Side-chain substitutions in a nanobody designed against ribosomal protein bS6m

The target was bS6m, a protein of the small mitochondrial ribosomal subunit, from a fungus of the leotiomyceta. The site comprised one face of a helix, the neighbouring strand and nearby loops.

Target sequence: MLYELIGVVRPGRPQEVKEIVLTAGQTILRGGGVIRDIANWGVFMLPRSATRSQMRYHEGHYFVLRYDSGVDAQRSLREALRLDPRVIRSSTVKLGDGKLESLSKLGKIRWATAGKDRELM

Starting nanobody sequence: QWQLVESGGGLVQAGGSLRLSCTASGFTSPIWAMGWYRQTAGNEREWVAWIFSDGSTSYADSVKGRFTISRDNAKNTVYLQMNSLKPEDTAVYYCAAVELNGASLIMKTYWGQGTPVTVSS

Predicted structure:
Amino acid sequence: MLYELIGVVRPGRPQEVKEIVLTAGQTILRGGGVIRDIANWGVFMLPRSATRSQMRYHEGHYFVLRYDSGVDAQRSLREALRLDPRVIRSSTVKLGDGKLESLSKLGKIRWATAGKDRELM
Amino acid sequence: QWQLVESGGGLVQAGGSLRLSCTASGFTSPIWAMGWYRQTAGNEREWVAWIFSDGSTSYADSVKGRFTISRDNAKNTVYLQMNSLKPEDTAVYYCAAVELNGASLIMKTYWGQGTPVTVSS
């Protein structure tokens, strides 16, 4: 099945985003899944401020992961992100009919974090 | 442009051995993981094995103990040693590579054209 995960990591520490994304990728691959695309959106204002681990955040570092997996790997990934205190929010949706061809045109957003945005991290 | 060149497929009798190889070239970023999938007519693509840039490996239960994945970092080449082959191993074997742009944190999977393997009884 094809899934899209949007992850929101606490801002200001780009190495944490890298660690989280690489761990997510390994979870998918070790479950026999396929990574279609992982994109770094960068730091954006949250629609509403959020509290995580007794810290209030107005911004988050967004990444998007598109992948194919079985239900067990998808569940394991969701639970790992839910338990990680560096992750402010994550959401996963099932895409299309799960066929590779039907989903190749679901837009992807590629962002390079601008130098100003990286300095604010 | 990028290439994944597979070789080593062919016809082999049950109980025999075969070694597949896949060479990656033309990628602008490091290859973070390389692996193999296989597909039989009328079925979905099945995962076989992954090898990660840190040298760690993972195998599907159906091939564990019979197949070994390895790599040559200098040649950017992955190998799949297939021993004790069974008629059920008959499939088109696809090389997969996951490119990681560490600066942009962009990750994408690329596929080879496939190499057919036939195991006769």

All structures and effects on binding described here were computed, not measured. Residues are numbered sequentially along each chain, not by an antibody convention.

In the starting model, the binder's Trp32, Trp50 and Phe52 gathered around Leu29 of the target helix, and binder residues 56 to 58 met target Arg30. The third complementarity-determining region (CDR3) reached the other end of the helix through Leu105 and followed the target strand through Met107 and Thr109. Each mutant was built on and compared with the working design, the best sequence up to that point.

1. Phe52→Tyr, in CDR2, was predicted to impair binding. Phenylalanine had rested against target Gln26, Leu29 and Arg30, whereas tyrosine kept only Arg30, adding a hydrogen bond to its backbone. The binder moved, gaining some contacts but losing the backbone hydrogen bonds from its Thr57 to target Arg30 and its Met107 to target Ile38. Accommodating the hydroxyl probably cost the ring its seat on the helix.

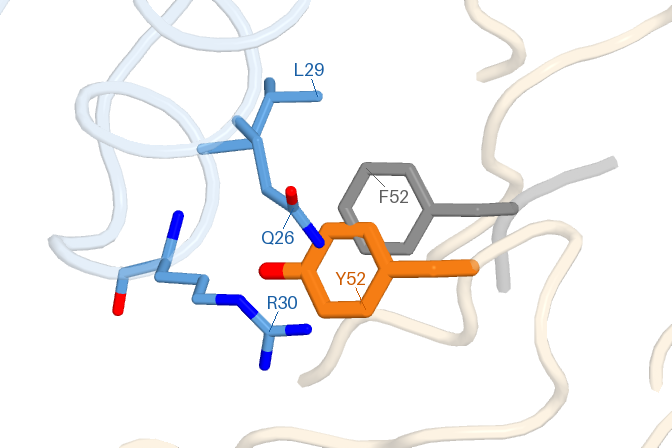
Phe52→Tyr, with the old side chain in gray, the new one in orange, and target Gln26, Leu29 and Arg30 in blue. Here and below, any dashes link polar atoms that lie close in one sampled model; the discussion ignores those that don't recur across predictions.

2. Thr57→Asp, also in CDR2, left predicted binding about the same and was not kept. The backbone hydrogen bond to target Arg30 gave way to a marginal contact, with no salt bridge despite the opposite charges. The binder resettled, and gains and losses elsewhere may have cancelled.

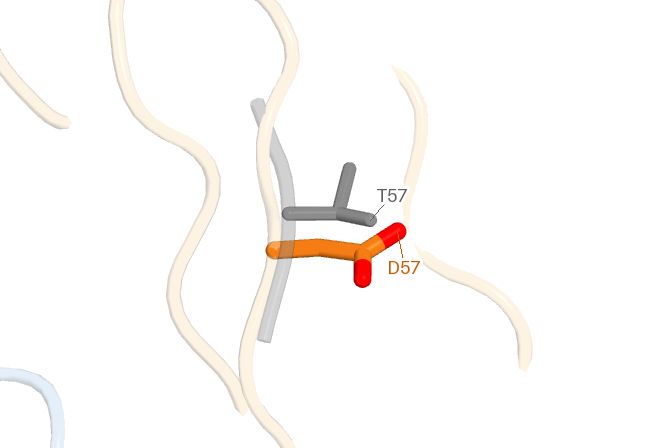
Thr57→Asp, with no target residue near enough to be drawn.

3. Leu100→Tyr, in CDR3, was predicted to improve binding and entered the working design. Leucine had only grazed target Leu22, but tyrosine lay against it and hydrogen-bonded to the backbone of target Lys18. Nearby, binder Met107 gained target Val21, and binder Leu105 exchanged target Lys18 for Ile38. The longer, flatter side chain apparently covered helix surface that leucine could not.

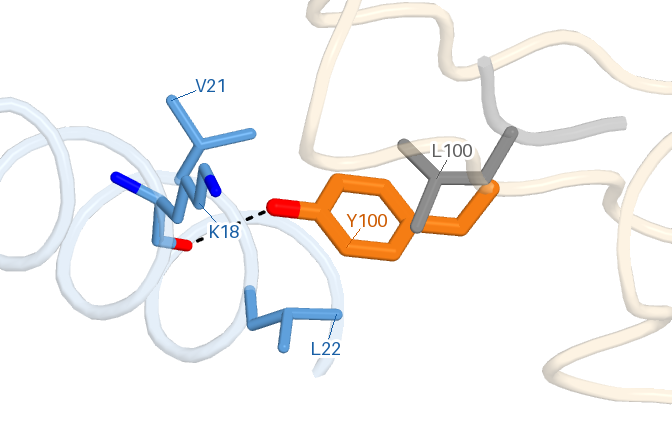
Leu100→Tyr beside target Lys18, Val21 and Leu22.

4. Phe52→Glu/Tyr100→Glu came out far behind in the prediction. Glu52 formed a salt bridge with target Arg30 but gave up the ring's packing against the helix. Glu100 still met target Leu22, without the bond to Lys18. Hydrogen bonds from binder Trp50 and Ser56 also disappeared. Placing charges on largely nonpolar surface was a likely cause, although the loss could not be divided between the substitutions.

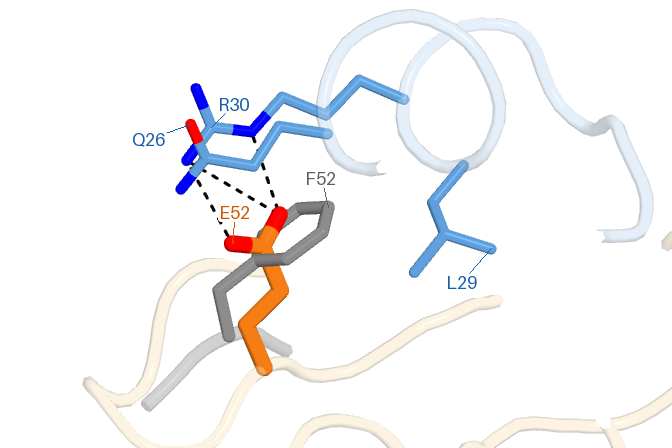
Phe52→Glu with target Gln26, Leu29 and Arg30.

5. Ile106→His/Thr109→Asn, both in CDR3, gave a poorer predicted binder. Histidine, like isoleucine, merely brushed target Ile38. Asparagine preserved threonine's contact with target Val34 and its hydrogen bond to the Ile35 backbone, and added a bond between the main chains there. The contacts therefore did not explain the decline, and neither substitution could be singled out.

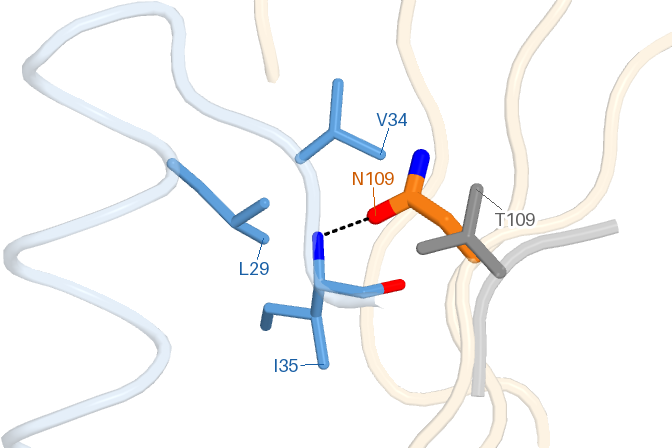
Thr109→Asn with target Leu29, Val34 and Ile35.

6. Lys108→Trp, in CDR3, was predicted to bind far worse. The lysine had made only glancing contact with target Ile35 and Arg36, and tryptophan did no more with Arg36 and Asp37. Binder Leu105 slipped from target Ile38 back to Lys18. A bulky ring may be ill suited to this charged stretch of strand, but such small contact changes did not account for so large an effect.

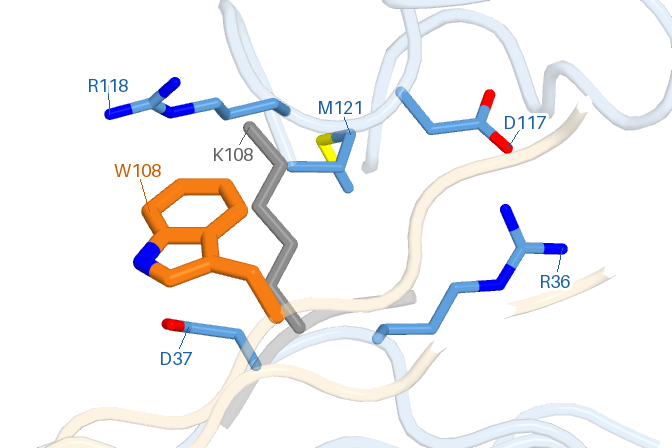
Lys108→Trp, with the old binder laid onto the new pose, near target Arg36, Asp37, Asp117, Arg118 and Met121.

7. Thr57→Val scored about level with the working design and was set aside. Valine has threonine's branched shape without the hydroxyl. As with aspartate, the backbone hydrogen bond to target Arg30 faded to a slight contact, suggesting that this bond contributed little.

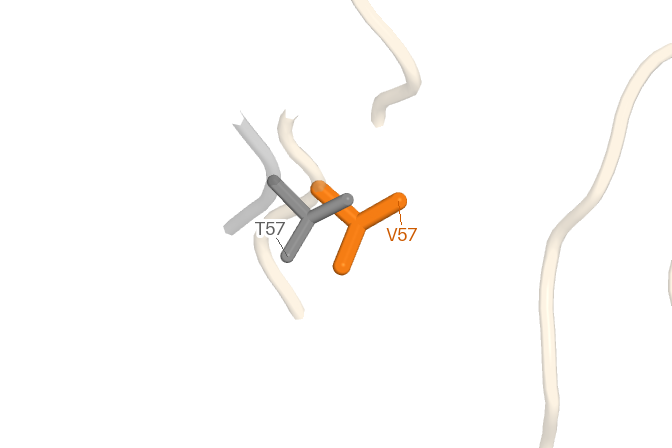
Thr57→Val, with no target residue within drawing distance.

8. Ser56→Asn, in CDR2, made no appreciable difference to predicted binding, and serine stayed. Its hydrogen bond to target Arg30 was lost, the asparagine scarcely reaching that residue. Water can often replace a hydrogen bond at the rim of an interface, which may explain the tolerance.

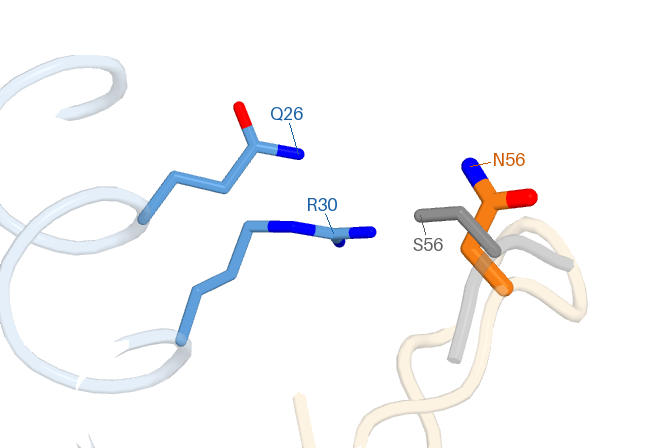
Ser56→Asn near target Gln26 and Arg30.

9. Thr109→Phe scored below the working design. The ring spread over target Leu29, Val34 and Ile35, but threonine's hydrogen bond to the Ile35 backbone was gone. The binder shifted, and despite new contacts elsewhere, its Met107 left target Val21 and Leu22 and its Leu105 left Ile38. The added nonpolar bulk apparently did not repay the lost bond and the disturbance to CDR3.

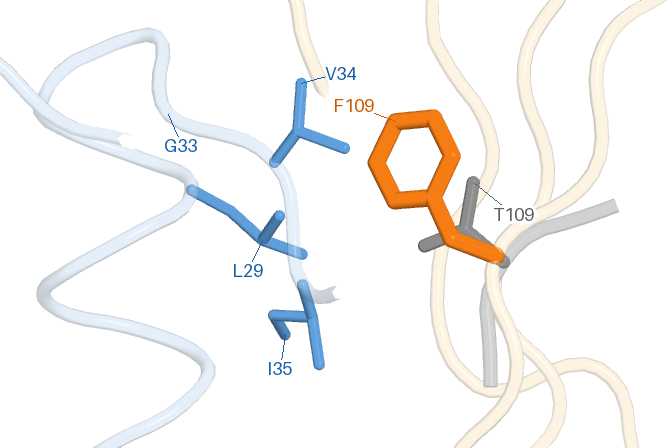
Thr109→Phe among target Leu29, Gly33, Val34 and Ile35.

10. Tyr100→Gly was predicted to impair binding. With no side chain, the position lost both the packing against target Leu22 and the hydrogen bond to Lys18, and binder Leu105 lost target Ile38. The result supported a role for the ring in covering the helix, though glycine may also have loosened the loop.

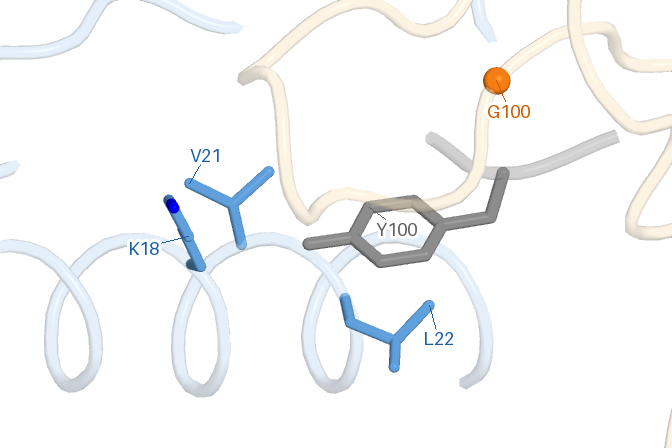
Tyr100→Gly beside target Lys18, Val21 and Leu22.

11. Ser58→Glu, in CDR2, came out about even in the prediction and was not adopted. Glutamate lay against target Arg30, as serine had, and added a salt bridge to it. The attraction of an exposed ion pair is often offset by the cost of shedding water and ordering flexible side chains, as may have happened here.

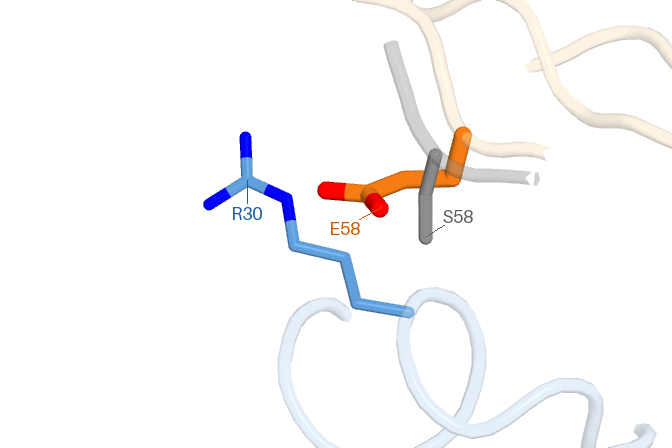
Ser58→Glu with target Arg30.

12. Pro30→Leu/Leu105→Ile came out ahead in the prediction, and both substitutions were carried forward. Binder position 30, in CDR1, had no lasting target contact before or after. Leu105 had met target Val21, Ile38 and Asn40, whereas isoleucine met Val17, Lys18, Val21 and Asn40. As the binder repositioned, the backbones of its Gly102 and Ser104 formed hydrogen bonds with target Lys18 and Asn40, respectively, while its Met107 left Val21 and Leu22. The β-branched isoleucine may have seated CDR3 better, but an indirect benefit from replacing the proline could not be excluded.

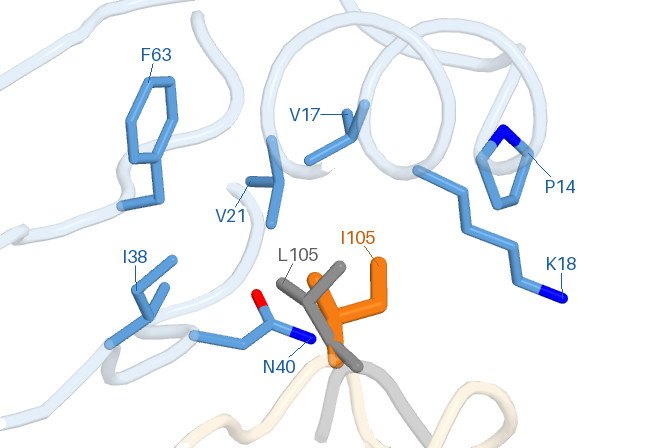
Leu105→Ile among target Pro14, Val17, Lys18, Val21, Ile38, Asn40 and Phe63.

13. Ile106→Thr gave a better predicted binder, which became the working design. Isoleucine had only skimmed target Ile38, and threonine touched Ile38 and Asn40 just as lightly, so the contacts offered no clear explanation. Possibly a smaller, polar residue that kept the β-branch suited this peripheral position.

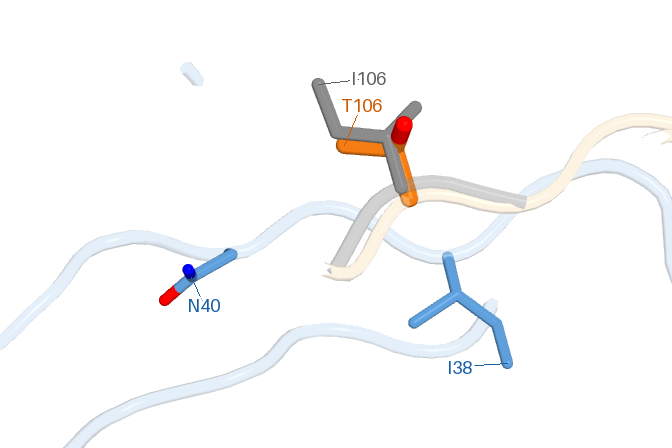
Ile106→Thr near target Ile38 and Asn40.

14. Trp32→Phe/Met107→Leu was predicted to bind worse. In CDR1, the smaller ring retained target Leu22, Gln26 and Leu29 but no longer covered Gly25. Leu107 kept methionine's contacts with target Ile35 and Ile38, including the main-chain hydrogen bond, and added Val21. The binder moved, and its Gly102 lost the bond to target Lys18. A glycine leaves a hollow on a helix that tryptophan may fill better, but either substitution could have been responsible.

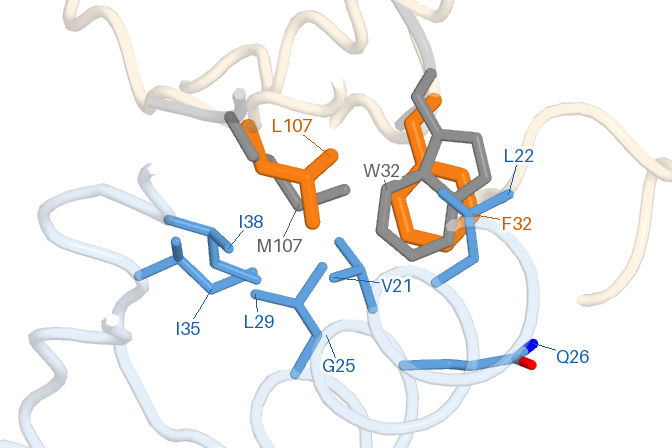
Trp32→Phe/Met107→Leu with target Val21, Leu22, Gly25, Gln26, Leu29, Ile35 and Ile38.

15. Tyr100→Phe scored on a par with the working design, so tyrosine remained. By this stage the tyrosine lay against target Leu22 without its earlier hydrogen bond, and phenylalanine contacted both Lys18 and Leu22. Taken with the poorer results for leucine and glycine, this suggested that the aromatic ring mattered more than the hydroxyl.

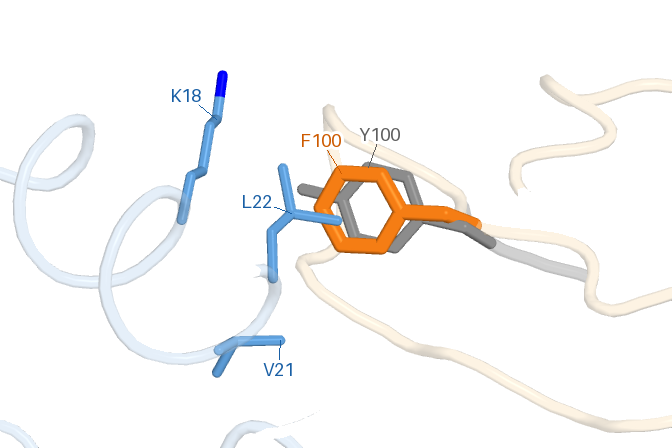
Tyr100→Phe beside target Lys18, Val21 and Leu22.

16. Ser58→Ala was neutral in the prediction and was not retained. Although the binder's placement changed, alanine rested against target Arg30 as serine had. Since glutamate had also fared alike, the position seemed to need neither a hydroxyl nor a charge.

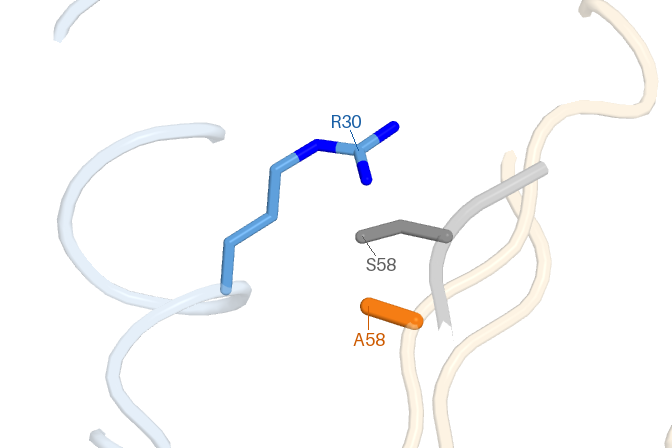
Ser58→Ala with target Arg30.

17. Thr57→Tyr left predicted binding essentially unchanged, and threonine was kept. The backbone hydrogen bond to target Arg30 persisted, and the ring found no partner. Acidic, aliphatic and aromatic replacements had all been tolerated, as expected of a side chain pointing away from the target.

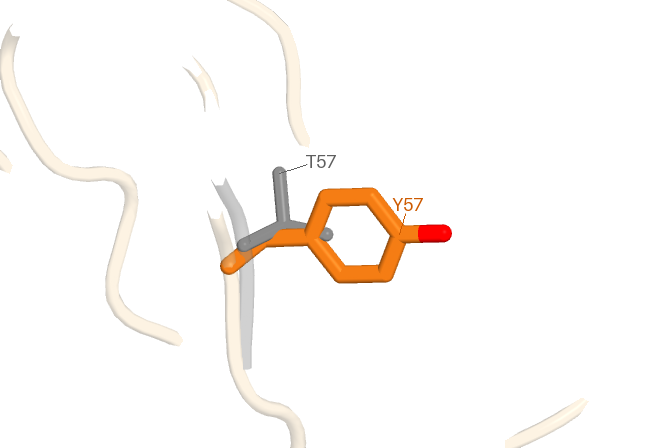
Thr57→Tyr, with no target residue close enough to appear.

The best design was the product of mutant 13, carrying Pro30→Leu/Leu100→Tyr/Leu105→Ile/Ile106→Thr. It was predicted to bind far better than the starting nanobody, and its interface was modelled with confidence.

Final sequence: QWQLVESGGGLVQAGGSLRLSCTASGFTSLIWAMGWYRQTAGNEREWVAWIFSDGSTSYADSVKGRFTISRDNAKNTVYLQMNSLKPEDTAVYYCAAVEYNGASITMKTYWGQGTPVTVSS

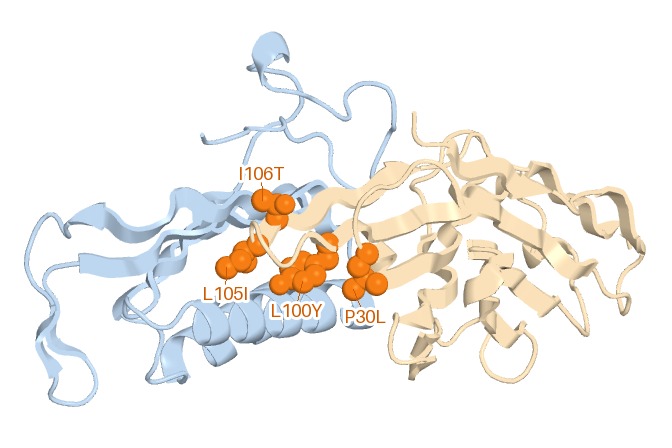
The whole final complex, with the target in pale blue, the binder in pale orange and side chains that differ from the start as orange spheres.

The predictions favored a binder that covered the target helix with aromatic rings: Trp32 over target Gly25, Trp50 and Phe52 at target Leu29, and tyrosine or phenylalanine at position 100 against target Leu22. Toward the strand, they favored nonpolar side chains combined with hydrogen bonds to the target backbone, supplied by the binder's Ile105, Met107 and small, polar Thr109. Threonine was preferred at binder position 106. The preferences at positions 32, 105 and 107 were less certain, as they rested on paired substitutions. Framework residues Tyr37, Arg45, Trp47 and Trp111 completed the modelled interface around target Gly32 to Val34, Ile109 and Trp111, but were never varied.

The predictions disfavored tyrosine at binder position 52, glycine at 100, glutamates at 52 and 100 together, His106 paired with Asn109, and bulky rings at 108 or 109. Positions 56 to 58 tolerated every replacement tried, and adding a salt bridge to target Arg30 from there brought no predicted gain.